Biochemist: A methionine juts from a helix in the middle of this site, with a proline-bearing loop nearby. The target is a response regulator from Chloroflexota, and the design is an 80-residue minibinder.

The target sequence is: MADETTTAPLVLVAEDEEGVRAMLGIALRAAGFESILCSDGEEALKQLQDGLEPDIVLMDVRMPRMGGVELARRVRLEDRWDLIPLVAMSAYSDDLQEHEIKAAGADAFLPKPFTIADLRSMLYSLLPRDRRPS

The starting binder is: SNDILNQVVNYLRSEIEKVVKKNKKKGDFSKKKAFEEVDEILDEYKEIMFELFKEYKGFGEDEFDKIAKAIKEEAEELLQ

Structure prediction before any mutation:
Amino acid sequence: MADETTTAPLVLVAEDEEGVRAMLGIALRAAGFESILCSDGEEALKQLQDGLEPDIVLMDVRMPRMGGVELARRVRLEDRWDLIPLVAMSAYSDDLQEHEIKAAGADAFLPKPFTIADLRSMLYSLLPRDRRPS
Amino acid sequence: SNDILNQVVNYLRSEIEKVVKKNKKKGDFSKKKAFEEVDEILDEYKEIMFELFKEYKGFGEDEFDKIAKAIKEEAEELLQ
Repeated sequence: MADETTTAPLVLVAEDEEGVRAMLGIALRAAGFESILCSDGEEALKQLQDGLEPDIVLMDVRMPRMGGVELARRVRLEDRWDLIPLVAMSAYSDDLQEHEIKAAGADAFLPKPFTIADLRSMLYSLLPRDRRPS
Repeated sequence: SNDILNQVVNYLRSEIEKVVKKNKKKGDFSKKKAFEEVDEILDEYKEIMFELFKEYKGFGEDEFDKIAKAIKEEAEELLQ
């Protein structure tokens, strides 16, 4: 073992519904991720501005104050965050909704409701192999 | 509390509904296969909800079993 600093990949979560947000935190830990849970896009953006370096941002499209489309746009305005994968969660799954959020800078779209297995698979696919949970 | 529990139960209900409707559309549809998937989801949520609500008075195995039974009855109705 040449590296003693091993950390689980970190997911920054923006979800306004408290129960769903808490459920996601537990599900993410069971899947081998750590998470920082935020109640809207403004909180999530502040975490990034304060120096958090997540491996993935998982964000609901619809949230008060700042939703996922605007969060994606704000994140993609800054070169320092260009490589962070952005995953949008939405109850709407038509092509127009997906196109809009991807045009704003999201890398992936996860239509709600989704299984815990679907969440895990999506997030694993966005991580480099050496960052994937064992 | 009750709001958080209801939010999680509603999410679970929606996930079960989606899976049941997906199975009903399959050409080789089987109620048995649909309920096997439902049971897998319920088992997963049981673990999550026990962790989430471990400090809540009045939530335990009996309460989860009542929720699961109600959701399975709803799923049976969708499969009619």

How do they meet?

Structural biologist: That methionine is the target's Met23, and two binder helices touch it. The first also runs past target Gly19 and Pro113, while the second covers target Ile26 and Ile116. All structures and binding effects here are computed predictions, not laboratory measurements. Each mutant is compared with the parent, the best design so far.

Biochemist: What comes of changing the binder's isoleucine 4 to valine, glutamate 15 to lysine and glutamate 44 to leucine?

Structural biologist: The calculation strongly disfavors it. In the parent, Ile4 rests on target Glu18 and Gly19, Glu15 on target Thr115, and Glu44 on target Ile116. The mutant cannot be placed reliably, and no single mutation can be blamed.

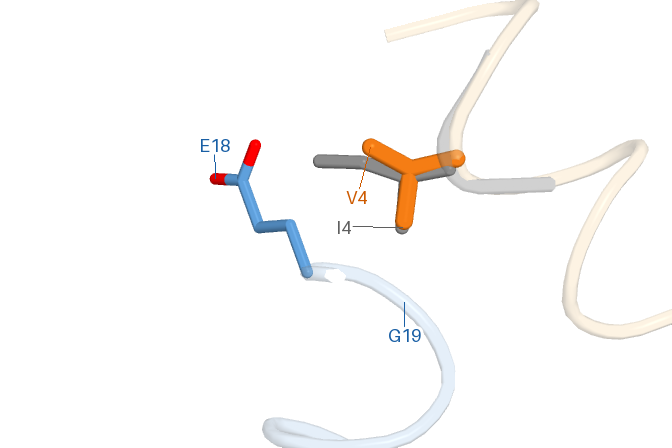
Isoleucine 4 to valine, overlaid on the parent's pose near target Glu18 and Gly19, with the old side chain gray, the new orange and target residues blue. These views use one predicted model apiece and draw its polar contacts as dashes; the discussion ignores those that don't recur across predictions.

Biochemist: And glutamate 51 to isoleucine?

Structural biologist: That is a far poorer predicted binder. Glu51, on the binder's second helix, lies against target Ile26, and with isoleucine no dependable complex emerges. A hydrophobic neighbor apparently does not guarantee that a branched hydrocarbon fits.

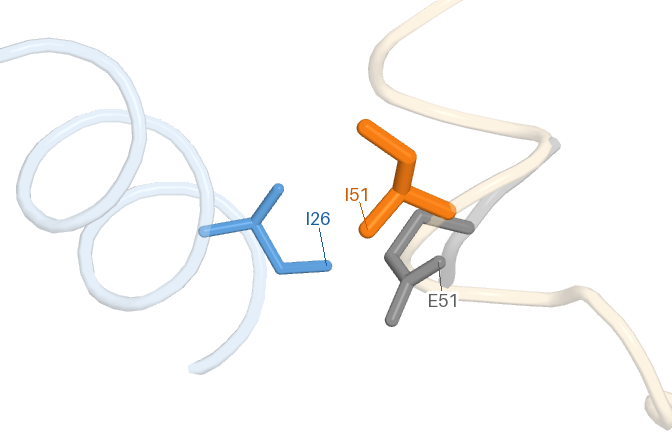
Glutamate 51 to isoleucine, overlaid on the parent's pose beside target Ile26.

Biochemist: What about lysine 32 to glutamate?

Structural biologist: Predicted binding is essentially unchanged, and the parent stays. Neither side chain keeps contact with the target, which probably explains why reversing this second-helix charge matters little.

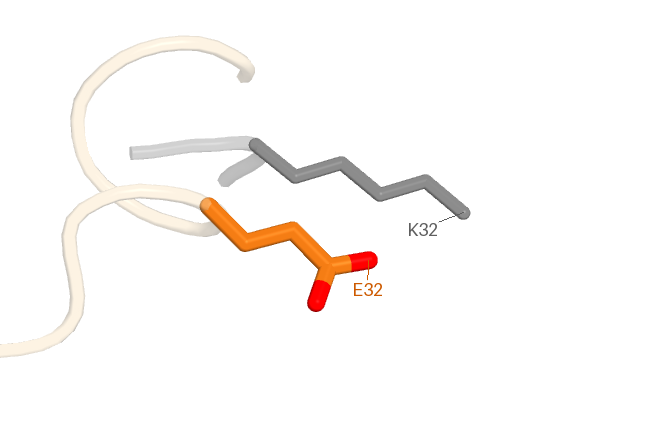
Lysine 32 to glutamate, with no target residue close enough to draw.

Biochemist: Isoleucine 48 to phenylalanine?

Structural biologist: It is predicted to destabilize the complex severely. Binder Ile48 nestles among target Met23, Ile26 and Ile116. A rigid ring may be too bulky there, though the mutant's placement is too uncertain to tell.

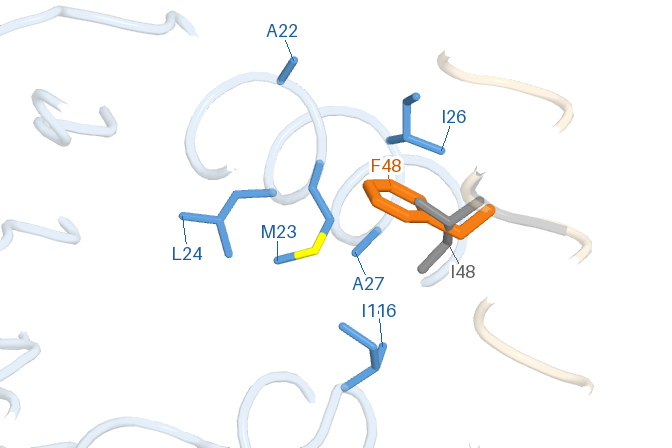
Isoleucine 48 to phenylalanine, overlaid on the parent's pose among target Met23, Ile26, Ala27 and Ile116.

Biochemist: How does valine 8 to threonine fare?

Structural biologist: It is predicted to diminish binding sharply. Val8, on the binder's first helix, sits against target Gly19, and the mutant finds no convincing fit. Threonine is similarly shaped, so the likely cost is burying its hydroxyl.

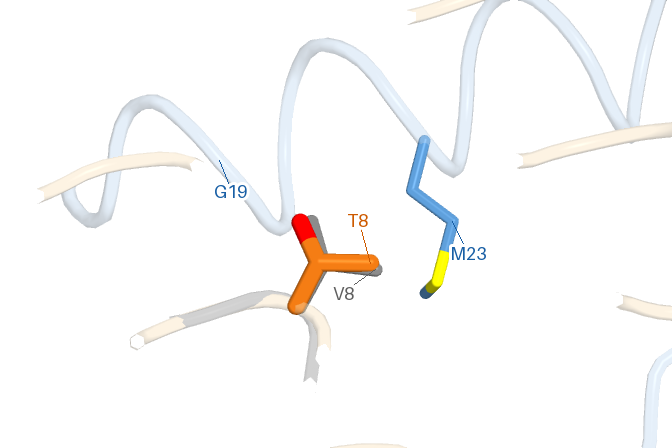
Valine 8 to threonine, overlaid on the parent's pose by target Gly19 and Met23.

Biochemist: And glutamate 15 to tryptophan?

Structural biologist: The calculation is about indifferent, so it is not kept. The side chain trades target Thr115 for Pro113 and Phe114. Binder Tyr11 reaches target Lys112 and binder Glu44 hydrogen-bonds to the target's Ile116 backbone, but binder Lys18 loses its bond to the target's Pro113 backbone. Gains and losses may cancel.

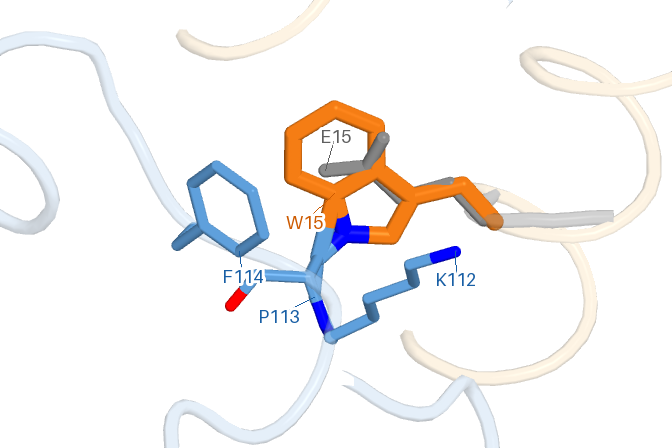
Glutamate 15 to tryptophan near target Lys112, Pro113 and Phe114, with the parent overlaid on the new pose.

Biochemist: What does tyrosine 56 to lysine do?

Structural biologist: It is predicted to boost binding, and this mutant becomes the parent. Neither residue at this binder loop position steadily touches the target. Binder Glu15 gains a hydrogen bond to the target's Thr115 backbone, but the contacts do not explain how.

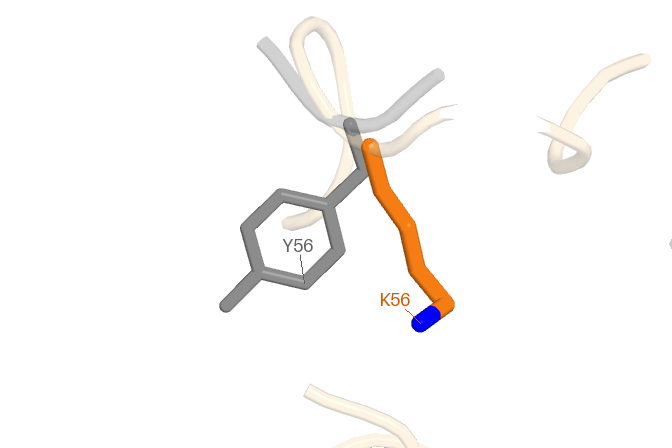
Tyrosine 56 to lysine, with no target residue in drawing range.

Biochemist: Glutamate 15 to leucine, isoleucine 48 to aspartate and glutamate 51 to asparagine?

Structural biologist: Predicted binding stays about level, and the parent is retained. Binder Leu15 still touches target Pro113, Phe114 and Thr115, without the backbone bond. Binder Asp48 keeps target Ile26, leaves Met23 and Ile116, and takes over a salt bridge to target Arg29 from the parent's Glu51, whose replacement disengages. Binder Val8 and Leu12 now meet target Met23, perhaps compensating.

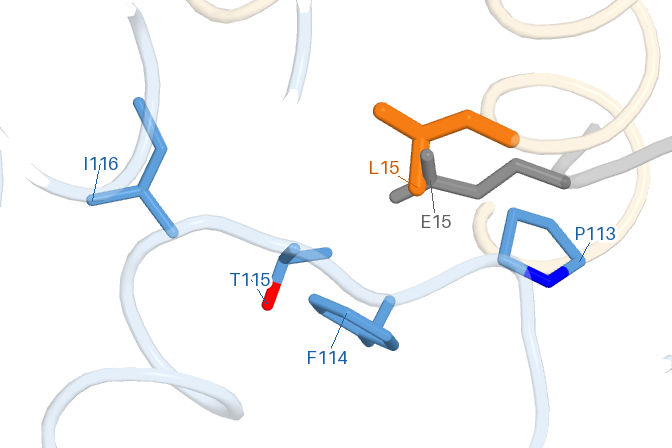
Glutamate 15 to leucine beside target Pro113, Phe114, Thr115 and Ile116.

Biochemist: What about isoleucine 48 to valine?

Structural biologist: The calculation disfavors it. Valine still reaches target Met23, Ile26 and Ile116, but with one carbon fewer it probably fills the space less well. Binder Glu15 also loses its bond to the target's Thr115 backbone.

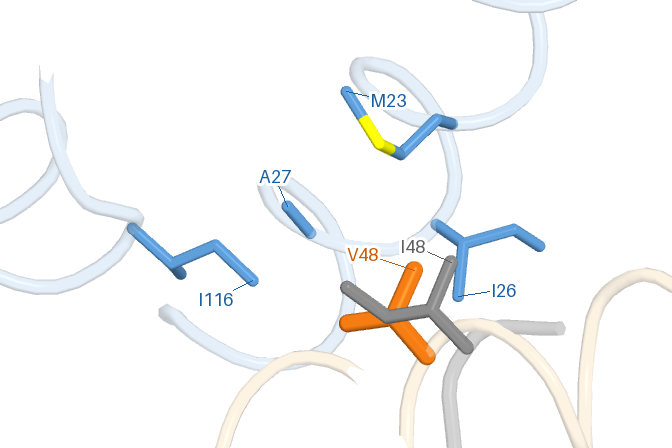
Isoleucine 48 to valine among target Met23, Ile26, Ala27 and Ile116.

Biochemist: And isoleucine 41 to aspartate?

Structural biologist: This is a poorer predicted binder. Ile41, on the parent's second helix, leans on target Thr115. Aspartate gives up that contact and the binder sits differently, perhaps because a carboxylate prefers water to this surface.

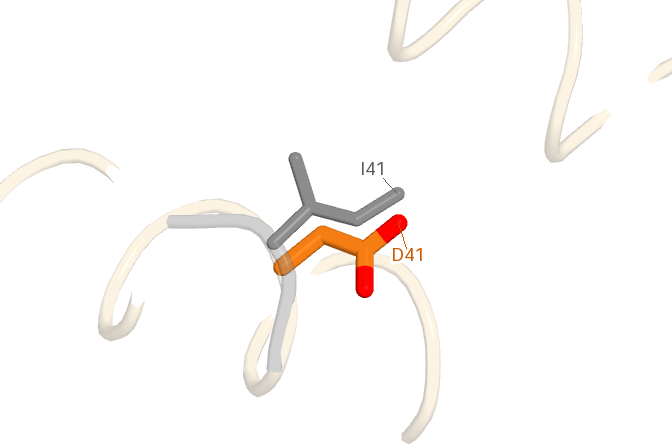
Isoleucine 41 to aspartate, with the parent overlaid on the new pose and no target residue near enough to draw.

Biochemist: Isoleucine 4 to valine, tyrosine 45 to phenylalanine and glutamate 51 to proline?

Structural biologist: Together they are predicted to destabilize the complex greatly. The parent's Ile4 meets target Glu18 and Gly19, its Tyr45 target Met23, and its Glu51 target Ile26 and Arg29. No trustworthy arrangement remains. Proline within a helix is a natural suspect, but its effect is not isolated.

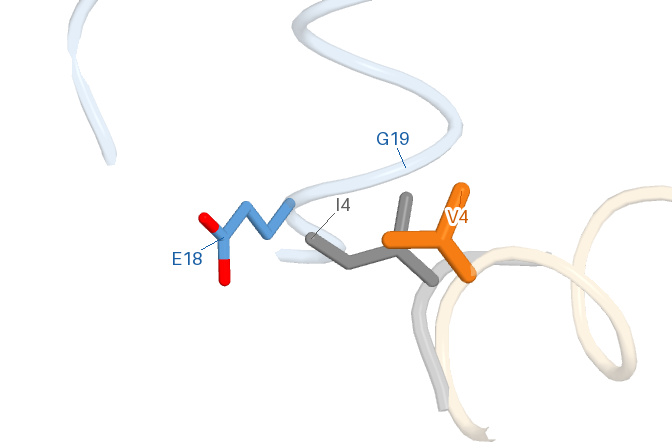
Isoleucine 4 to valine, overlaid on the parent's pose by target Glu18 and Gly19.

Biochemist: How about glutamine 7 to aspartate, glutamate 44 to tryptophan and glutamate 51 to aspartate?

Structural biologist: That set is heavily disfavored by the calculation, with no reliable docking. Binder Gln7 hydrogen-bonds to the backbone of target Glu18 and Gly19, and aspartate lacks its reach and its donor group. Added bulk by target Ile116 or a shorter reach toward target Arg29 could also contribute.

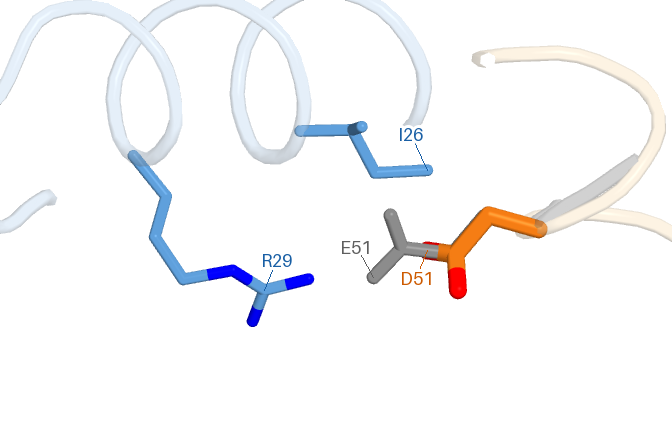
Glutamate 51 to aspartate, overlaid on the parent's pose near target Ile26 and Arg29.

Biochemist: And glutamate 15 to valine?

Structural biologist: It is a far better predicted binder and becomes the parent. Valine rests on target Pro113 and Thr115, giving up Phe114 and the backbone bond. Binder Gln7, Tyr45 and Ile48 gain contacts with target Glu17, Ile116 and Ala27, respectively. A compact nonpolar side chain may let both helices settle closer.

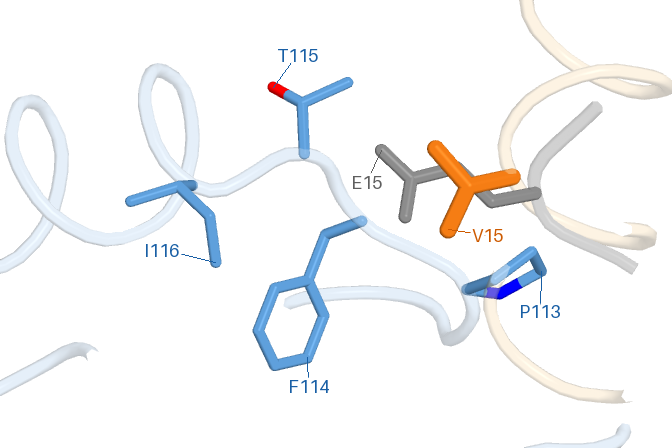
Glutamate 15 to valine beside target Pro113, Phe114, Thr115 and Ile116.

Biochemist: Serine 14 to lysine, isoleucine 48 to valine and leucine 52 to valine?

Structural biologist: They are predicted to diminish binding. Binder Lys14 keeps target Pro113, but Val48 loses target Ala27 and Ile116, and Val52 loses target Ile26. Binder Tyr45 gains a bond to the target's Phe114 backbone, while binder Gln7 stops pressing on target Gly19. Thinner hydrophobic packing is a plausible cause, consistent with Val48 alone.

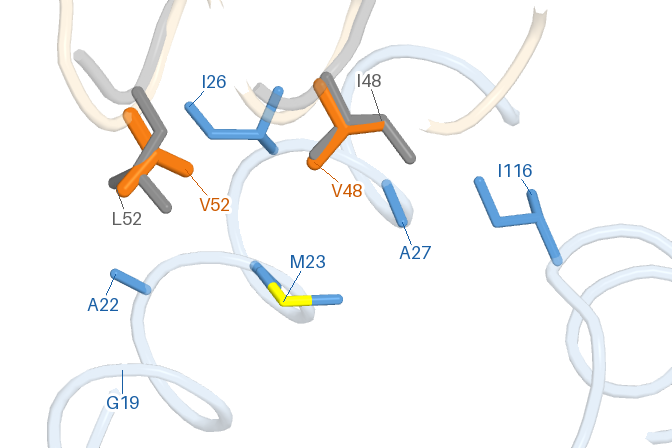
Isoleucine 48 to valine and leucine 52 to valine near target Ala22, Met23, Ile26 and Ile116.

Biochemist: What of isoleucine 4 to valine, tyrosine 11 to tryptophan and phenylalanine 53 to leucine?

Structural biologist: They are predicted to stabilize the complex, and all three pass into the parent. Binder Val4 keeps target Glu18 and Gly19, and binder position 53 stays off the interface. Binder Trp11 retains target Val20, Met23 and Pro113 and spreads onto Lys112 and Phe114. The hydrogen bond to the target's Phe114 backbone passes from binder Tyr11 to Tyr45. The broader ring may help, but the credit belongs to the set.

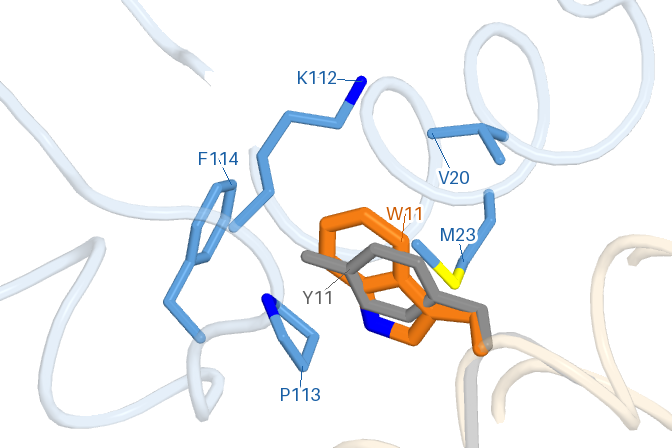
Tyrosine 11 to tryptophan among target Val20, Met23, Lys112, Pro113 and Phe114.

Biochemist: Glutamate 17 to valine, isoleucine 41 to leucine and methionine 49 to tyrosine, all on the binder?

Structural biologist: The calculation disfavors them. Positions 17 and 49 have no lasting target contact before or after, while Leu41 rests on target Thr115, which isoleucine only grazes. The bond to the target's Phe114 backbone shifts from binder Tyr45 to Trp11, and binder Ile48 loses target Ala27. Which mutation matters is unclear from this mutant.

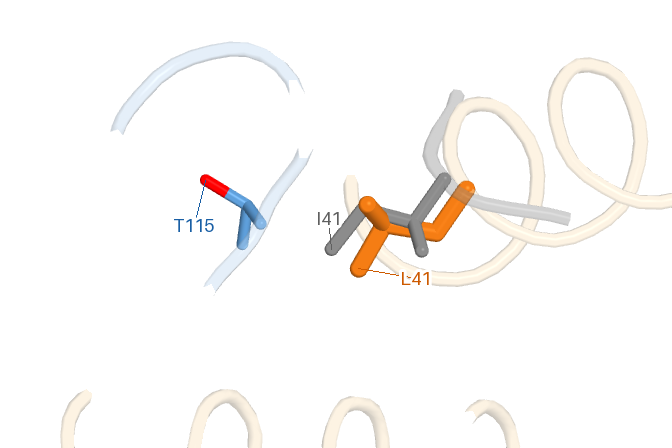
Isoleucine 41 to leucine beside target Thr115.

Biochemist: And methionine 49 to tyrosine alone?

Structural biologist: It is a poorer predicted binder, so it may account for some of the preceding loss. This second-helix position still makes no steady target contact, and binder Ile41 now settles on target Thr115. The contacts do not explain the decline.

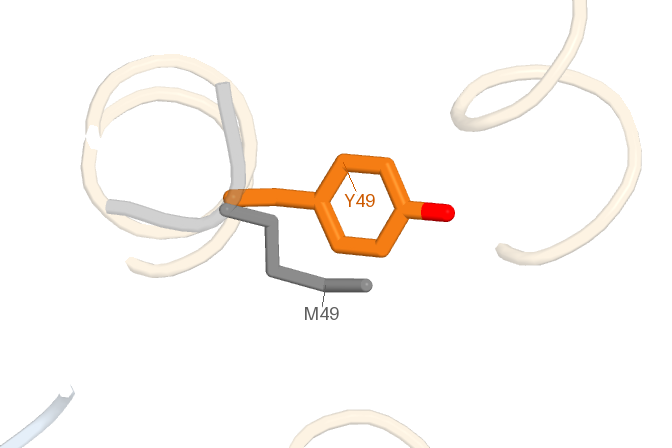
Methionine 49 to tyrosine, with no target residue close enough to show.

Biochemist: Which design comes out best?

Structural biologist: The one carrying tyrosine 56 to lysine, glutamate 15 to valine, isoleucine 4 to valine, tyrosine 11 to tryptophan and phenylalanine 53 to leucine. It is a far better predicted binder than the start, with a confidently modelled interface.

Its sequence is: SNDVLNQVVNWLRSVIEKVVKKNKKKGDFSKKKAFEEVDEILDEYKEIMFELLKEKKGFGEDEFDKIAKAIKEEAEELLQ

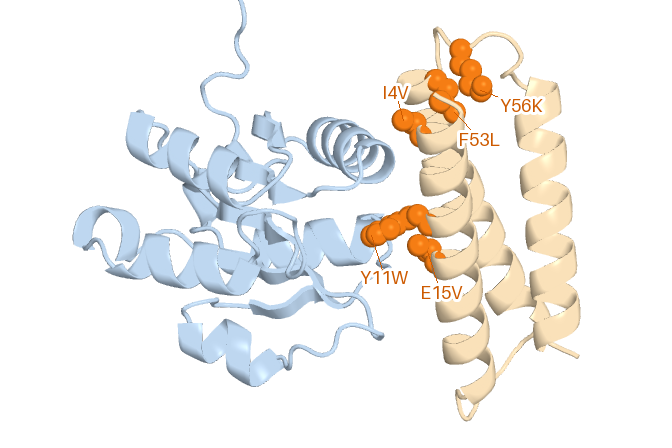
The final complex, with the target pale blue, the binder pale orange and side chains that differ from the start as orange spheres.

Biochemist: So what does this target want from a binder?

Structural biologist: On the binder's first helix, the predictions favor nonpolar Val4 and Val8 against target Gly19, an aromatic residue at 11 spanning target Met23 and Pro113, and compact valine at 15. Binder Gln7, Lys18 and Tyr45 supply hydrogen-bond donors to the target backbone, at Gly19, at Pro111 and Pro113, and at Phe114, respectively.

On the second helix, they favor full-sized aliphatic Ile48 and Leu52 around target Ile26, with binder Glu51 pairing with target Arg29, although one combination tolerates moving that charge to position 48.

They argue against threonine at binder position 8, aspartate at 41, phenylalanine or valine at 48, and isoleucine at 51. Even away from the interface, they prefer methionine at 49 and lysine at 56 to tyrosine at either.